Target, a methylated-DNA-protein-cysteine methyltransferase-like protein from Gammaproteobacteria: MDGGGARTPVTAKKFTDAARRREMLYAALAQVPAGKVVTYGQLAELAGLGRAARWVGTQLSNLPDDSRLPWHRVINQAGRLSVPEGSESWLEQCQRLRCEGVQVSNGRVSLPRYRWQP

Starting nanobody (VHH), numbered sequentially along the chain: QVQLQESGGGLVQAGGSLRLSCAASGGFIEGRPMGWFRQAPGKEREFVAASGRFFSGGYYADSVRGRFTISRDNAKNTVYLEMNSLKPEDTAVYYCAALPGRFYHIKQPKNYDFWGQGTQVTVSS

This is the structural model for those sequences.
């Protein structure tokens, strides 16, 4: 049943905006090629979300474990993996990046070498 | 509440094998990283192996890599540790433990919220 756009409550519009922002984020994330990384802030800008690095981080932490989105290609501005060192997610991210030819040393990735510049 | 009970320990000669089991009750291990730790007399509890959702063959302490294999059977709610080529240095009480989730450091005992009572493994020379 179609809802009228002119009669959308503020609360319903806010939820719709959040869903749209997630779709924009996922579309941008899906474009990051294997063997390259982006920072959370760079991904937010690529998605058209402005300065939203923290929000992006929250959304990526909520992805299901079987997600096919390349969340492992996203690192912080310091060139480090943001998941806790030694955790299962940290080990998985390191493994996925290494399988794609990205050098990972002590949870650090060279942004000058591996940052995607579309 | 999850309760963990280890079994399969015992006395074995160096070079031998043992298989430890860790049966869980009162809750499910599916979705939880599971670990094995050991404690020799006079030493601190140390990490042996862990299995999690992203496990391509588990994670191992260097001292056991290639000799021990962790596995799990979520349907039986059980974790296993297959120990081969055992050495006297492997003598310890072995503990099974459960981690709350995949964002906790797998080698730190303080992060594990449920523990078994332990099973003794003694490797004679």
């Amino acid at each position: 049943m179609d809802g009228g756009g002119a009669r959308t409550p503020v609360t319903a519009k806010k939820f719709t905006d959040a869903a749209r922002r997630r779709e924009m984020l996922y579309a941008a994330l899906a474009q990051v090629p294997a063997g390259k990384v982006v920072t959370y802030g760079q991904l937010a800008e690529l998605a058209g979300l402005g300065r939203a690095a923290r929000w992006v981080g929250t959304q990526l932490s909520n992805l299901p474990d079987d997600s096919r989105l390349p969340w492992h290609r996203v690192i912080n501005q310091a060139g480090r993996l943001s998941v806790p060192e030694g955790s299962e997610s940290w080990l998985e991210q390191c493994q996925r990046l290494r399988c794609e030819g990205v050098q990972v040393s002590n949870g650090r990735v060279s942004l000058p070498r591996y940052r995607w510049q579309p | 509440q999850v309760q963990l009970q280890e079994s399969g320990g015992g006395l074995v000669q160096a070079g031998g094998s043992l298989r430890l089991s860790c049966a869980a009750s009162g809750g499910f291990i599916e979705g939880r990283p599971m670990g094995w730790f050991r404690q020799a007399p006079g030493k601190e509890r140390e990490f042996v192996a862990a299995s999690g959702r992203f496990f391509s063959g588990g994670y191992y302490a260097d001292s056991v890599r290639g000799r021990f294999t962790i596995s799990r059977d979520n349907a039986k709610n059980t974790v296993y540790l297959e120990m081969n080529s055992l050495k006297p240095e492997d003598t310890a009480v072995y503990y099974c433990a459960a981690l709350p989730g995949r964002f906790y450091h797998i080698k730190q005992p303080k992060n594990y919220d449920f523990w078994g009572q332990g099973t003794q493994v003694t490797v004679s020379s």

All structures and binding effects here are a prediction model's informed guesses, and none was measured.

## Design 1: P33L

Judged against the starting nanobody, the P33L variant's predicted hold on the target was far firmer. The start could not be placed reliably on the target, whereas this design settled with L33, in CDR1, against target E88. Leucine may have supplied a nonpolar surface for the glutamate's carbon stem, and losing proline may also have freed the backbone. It became the incumbent.

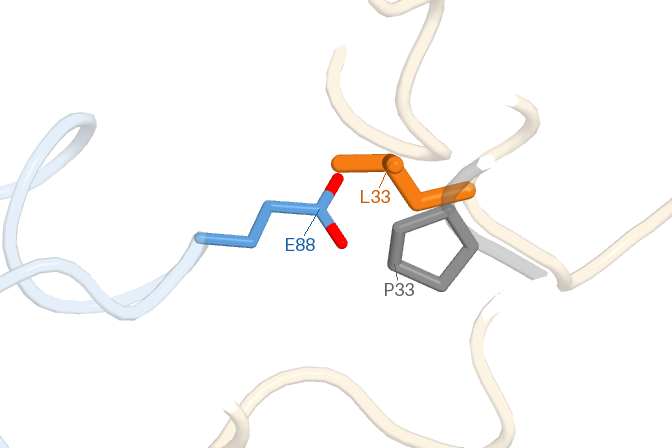
P33L beside target E88, with the old side chain gray, the new one orange and target residues blue. Here and below, any dashes link polar atoms that lie close in one sampled model; some don't hold up in repeat predictions, and the text doesn't count them.

## Design 2: G57I

With G57I in place, the target was predicted to be engaged less well than by the incumbent. G57, in CDR2, had made no lasting contact, and isoleucine only grazed target Q95. Meanwhile the binder's F54 lost its packing on target E88 and E92, suggesting that the branched residue disturbed the loop. The incumbent stayed.

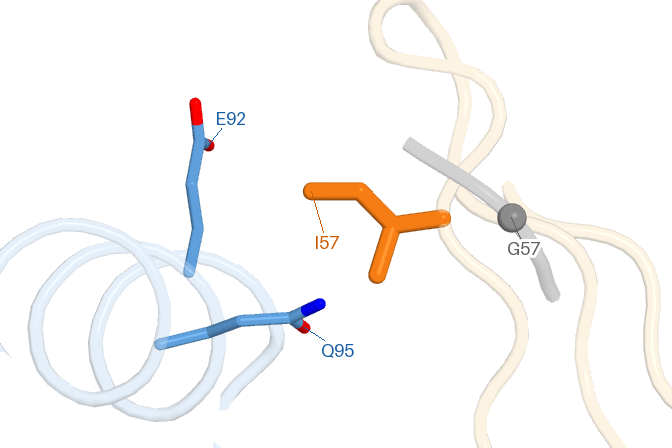
G57I with target E92 and Q95.

## Design 3: Y104R

What Y104R did, in the model, was reduce binding. Tyrosine and arginine at this CDR3 position both just brushed target G86, S87 and E88, so the contacts did not explain the drop. The replacement was discarded.

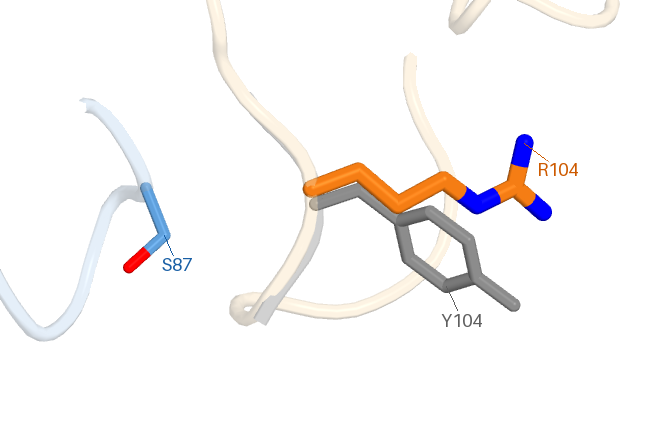
Y104R near target S87.

## Design 4: G52L

The G52L variant's predicted binding was stronger than the incumbent's. In CDR2, G52 had skimmed target E88, and leucine lightly reached L91 as well. The binder's F54 gained packing on target L91 and Q95, while its R53 stopped packing on target D65. The added bulk probably helped seat the loop against the target helix. G52L was carried forward.

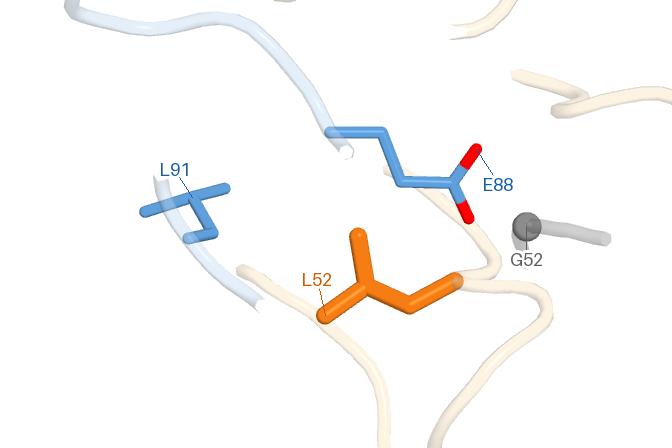
G52L with target E88 and L91.

## Design 5: F54A+G57I+H105R

Judged against the incumbent, F54A+G57I+H105R had a far looser predicted hold, with no dependable placement. In CDR2, F54 had covered target E88, L91, E92 and Q95, while G57 had been free. In CDR3, H105 had rested on target G86. Alanine could hardly fill the ring's place, but the three effects could not be separated. The incumbent stayed.

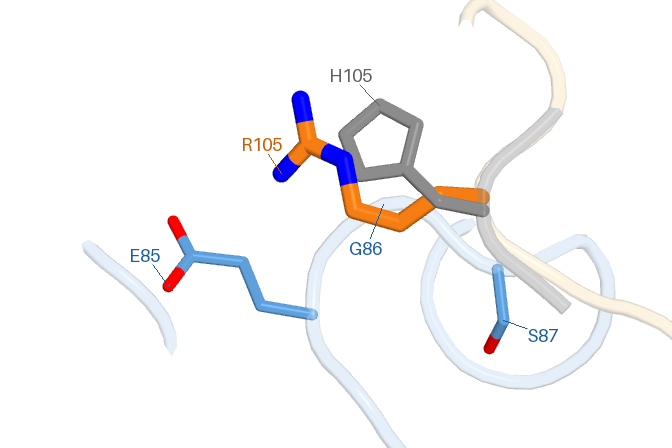
H105R with target E85, G86 and S87.

## Design 6: G31K+G57I+H105R

With G31K+G57I+H105R in place, modelled engagement was better than the incumbent's. R105 kept histidine's packing on target G86 and added a hydrogen bond to the target's E85 backbone, as suits a long donor side chain. Position 31, in CDR1, remained out of steady contact, I57 grazed target Q95, and the binder's I106 stopped packing on target E88.

The new bond was a plausible, unproven source of the gain. Since design 5 shared two of these replacements, F54A became the main suspect there. All three were kept.

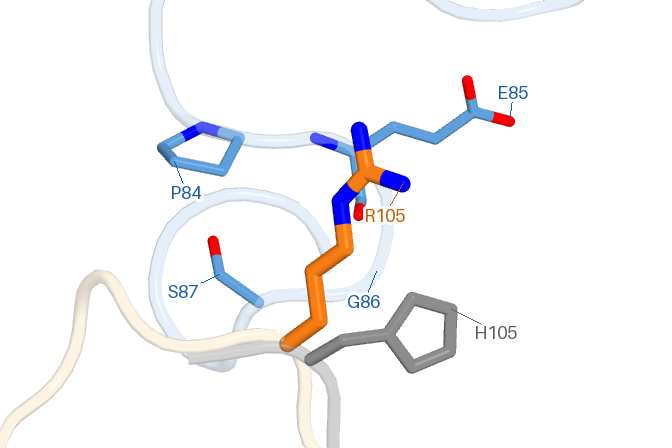
H105R with target P84, E85, G86 and S87.

## Design 7: L33Y+L52M+F54L

What L33Y+L52M+F54L did was sharply reduce predicted binding, leaving the nanobody's position uncertain. L33 had packed on target E88, L52 by now on L91, and F54 on both, plus E92 and Q95. Reshaping all three probably spoiled their joint fit to the helix. None was kept.

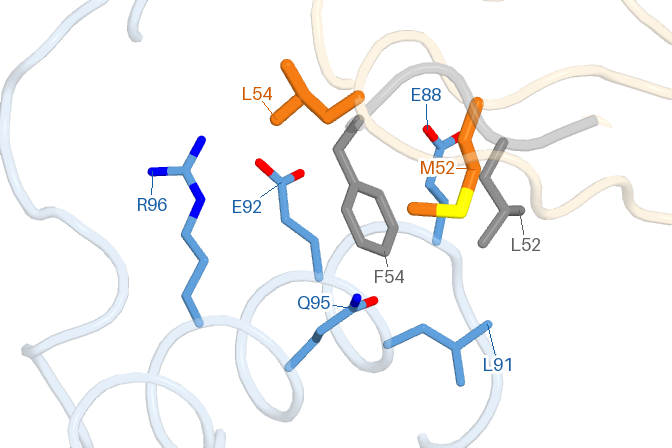
F54L and L52M with target E88, L91, E92, Q95 and R96.

## Design 8: L33I+R102Y+Y104F

For L33I+R102Y+Y104F, computed binding was far weaker than the incumbent's, and no reliable complex emerged. In CDR3, R102 had formed a salt bridge with target D65, and its backbone had hydrogen-bonded to target E88 and S89. Uncharged tyrosine could not make that bridge, though altering L33 against target E88, or the lightly touching Y104, may also have mattered. The set was dropped.

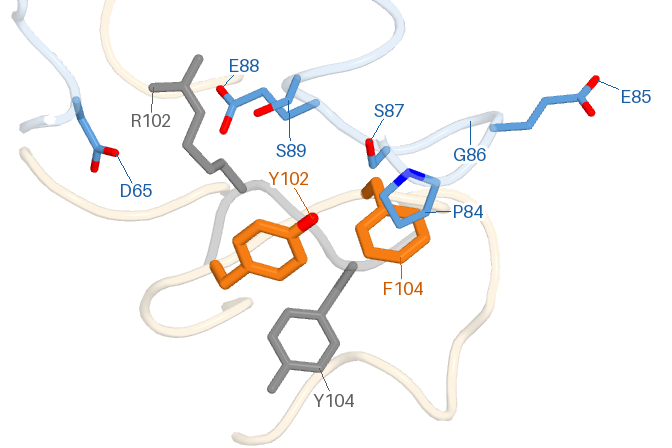
R102Y and Y104F with target D65 and P84 through S89.

## Design 9: R53G+F54W+I57L

Judged against the incumbent, R53G+F54W+I57L held the target far more loosely in the prediction and found no settled position. In CDR2, R53 had formed salt bridges with target D65 and E88, besides packing on E88 and bonding to it through its backbone. Glycine removed the charge, while tryptophan enlarged the ring against the helix and leucine altered a marginal contact with target Q95. Blame could not be divided, and the incumbent stayed.

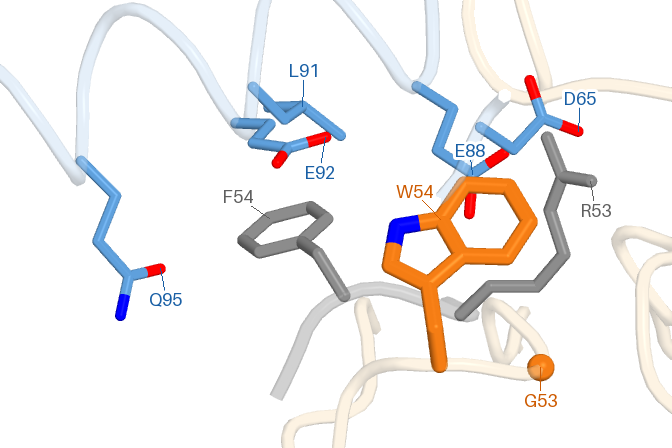
F54W and R53G with target D65, E88, L91, E92 and Q95.

## Design 10: Y59S+Y104N+I106M

With Y59S+Y104N+I106M in place, predicted engagement fell below the incumbent's. In CDR2, Y59 had packed on target L91, which the small serine hardly reached. N104 touched as lightly as tyrosine had. M106 retained the backbone bond to target G86 and packing on S87, and added packing on E88 and L91, perhaps too little to offset the lost ring. The set was discarded.

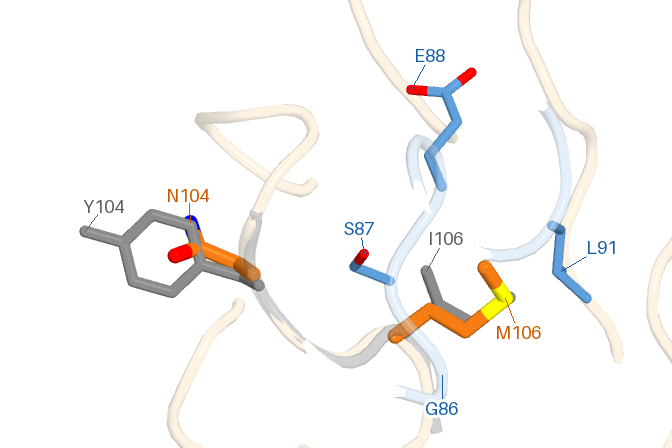
I106M and Y104N with target G86, S87, E88 and L91.

## Design 11: F54W+F103L+Y104R

What F54W+F103L+Y104R did, as modelled, was greatly reduce binding and leave no trustworthy placement. In CDR3, F103 had nestled against target S61, V83, P84 and S89, a patch leucine might fill poorly. However, Y104R had already fared worse alone, and F54W again changed the helix contact. None was kept.

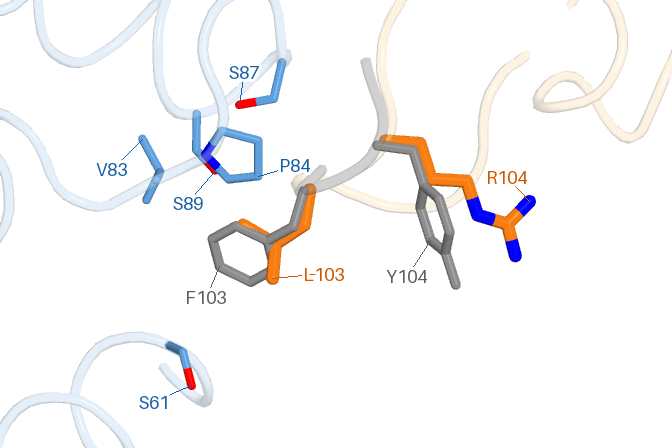
F103L and Y104R with target S61, V83, P84, S87 and S89.

## Design 12: F54P+F103Y+K110E

The F54P+F103Y+K110E variant's expected binding was far weaker than the incumbent's, with its position unresolved. Proline removed the ring at 54 and constrained the backbone, while tyrosine added a hydroxyl to the ring beside target V83 and P84. Either could have hurt. K110, in CDR3, had made no steady contact, though reversing its charge may have disfavored this acidic site. The incumbent stayed.

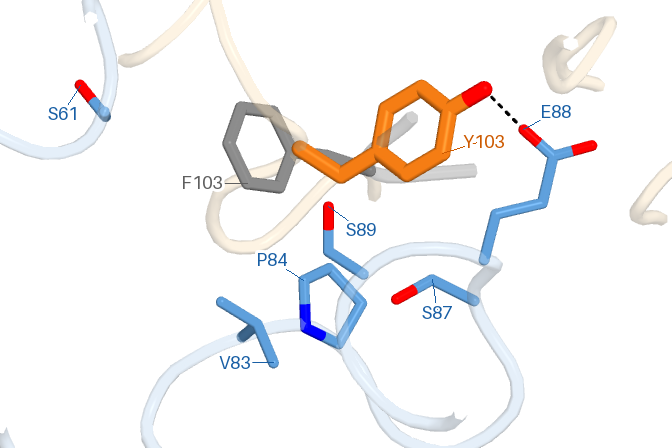
F103Y with target S61, V83, P84, S87, E88 and S89.

## Design 13: F54L+Y59D+R102W

Judged against the incumbent, the predicted hold of F54L+Y59D+R102W was far looser, and the model could not place it with confidence. The replacements shrank the side chain covering the helix, put a charge where tyrosine had met target L91, and removed the arginine paired with target D65. Any of these might have sufficed, and all were dropped.

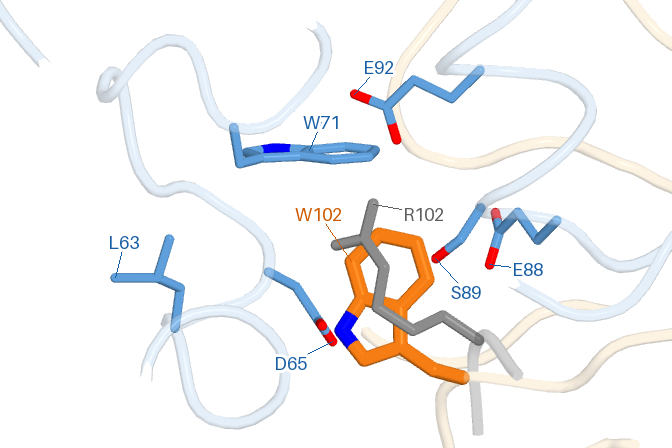
R102W with target L63, D65, W71, E88, S89 and E92.

## Design 14: F55L+G101N+K107S

With F55L+G101N+K107S in place, the target was predicted to be engaged better than by the incumbent. In CDR2, F55 had packed on target Q95 and R96, whereas leucine lay on E92 and Q95. Positions 101 and 107, in CDR3, had no steady contact before or after.

The binder's F54 traded target L91 and Q95 for D65 and D66, and its L52 gained packing on target E88 as its R53 lost it. This rearrangement may have improved the fit, though no replacement was isolated. All three were carried forward.

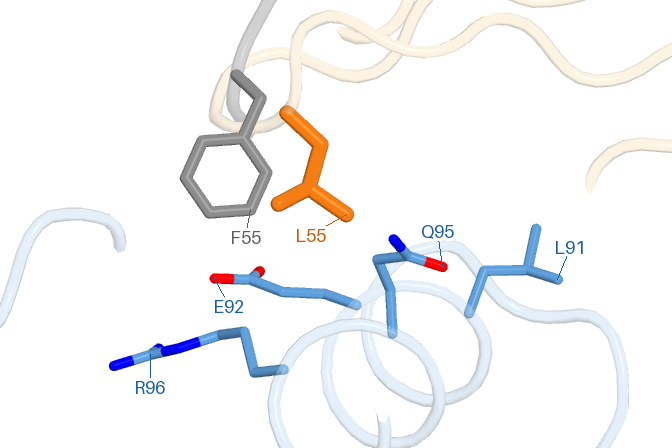
F55L with target L91, E92, Q95 and R96.

## Design 15: F103I

What F103I did was lower predicted binding by a large margin. Phenylalanine's packing on target S61, V83, P84 and S89 gave way to glancing contacts with P84, S87 and S89. The binder's R102 lost a hydrogen bond to the target's S61 backbone, and its F54 left target D66. A new salt bridge from R102 to target E92 and packing of I106 on target E88 did not compensate. The patch seemed to need the ring's shape and reach, and F103 stayed.

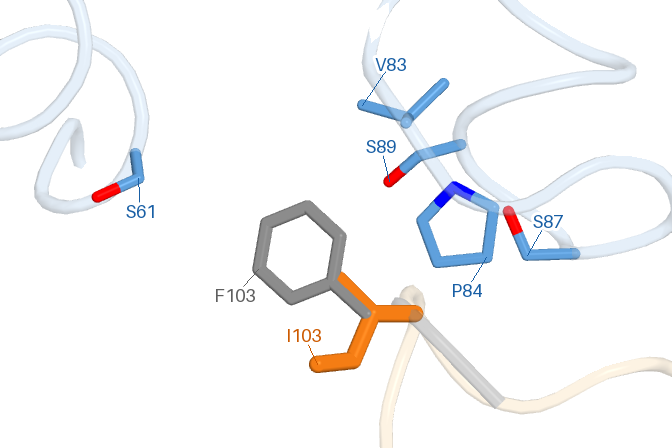
F103I with target S61, V83, P84, S87 and S89.

## Design 16: L52Y

For L52Y, computed binding was weaker than the incumbent's. Leucine had packed on target E88 and L91, but tyrosine kept only L91. The binder's R53 lost its backbone hydrogen bond to target E88, although I106 gained packing there. With glycine also behind leucine, a medium-sized side chain appeared to fit best. L52 stayed.

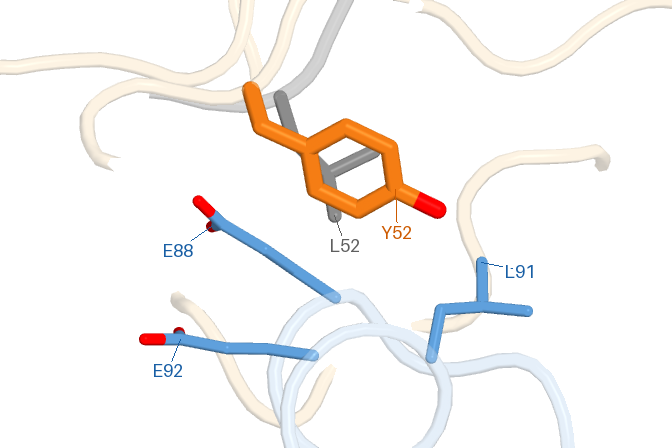
L52Y with target E88, L91 and E92.

## Design 17: Y59L

Judged against the incumbent, Y59L gave a far looser predicted hold. Leucine scarcely reached target L91, where tyrosine had packed. The binder's R53, F54 and L55 lost packing on target D65, D66 and E92, respectively. In exchange, R53 packed on target E88, and R102 gained bonds to target S89 and E92. As with serine in design 10, a shorter side chain seemed unable to brace CDR2. Y59 stayed.

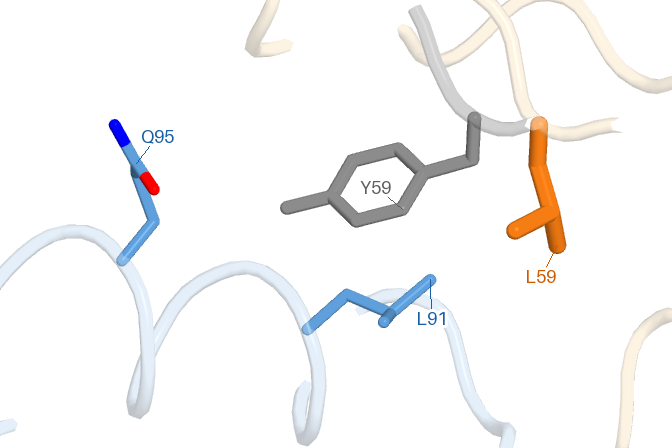
Y59L with target L91 and Q95.

## What the predictions favor

Design 14 was the best overall, carrying G31K+P33L+G52L+F55L+G57I+G101N+H105R+K107S. Its interface was modelled confidently, and its predicted binding far exceeded the start's.

Final sequence: QVQLQESGGGLVQAGGSLRLSCAASGGFIEKRLMGWFRQAPGKEREFVAASLRFLSIGYYADSVRGRFTISRDNAKNTVYLEMNSLKPEDTAVYYCAALPNRFYRISQPKNYDFWGQGTQVTVSS

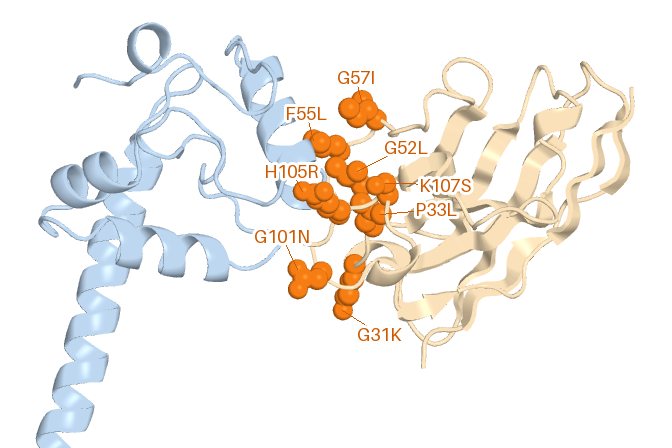
The final complex, with the target pale blue, the binder pale orange and side chains differing from the start as orange spheres.

The predictions favored nonpolar cover for the target helix. The binder's L33 and L52, each an improvement alone, packed on target E88, and L52 also met L91. A long aromatic at binder position 59 reached target L91, while L55 and I57 lay against target Q95.

They also favored a binder with positive charge at R53 and R102, both paired with target D65, and R53 with E88 too. Along the target's V83 to S89 stretch, F103 supplied a ring, R105 a hydrogen bond to the E85 backbone, and I106 a backbone bond to G86. F54 ended against target D65, D66 and E92. Every design replacing R53, F54 or R102 fared far worse, though always with other replacements present.

The clearest things to avoid were isoleucine at binder position 103, leucine at 59, tyrosine at 52 and arginine at 104. G57I was also unfavorable alone, and was retained only as part of a group.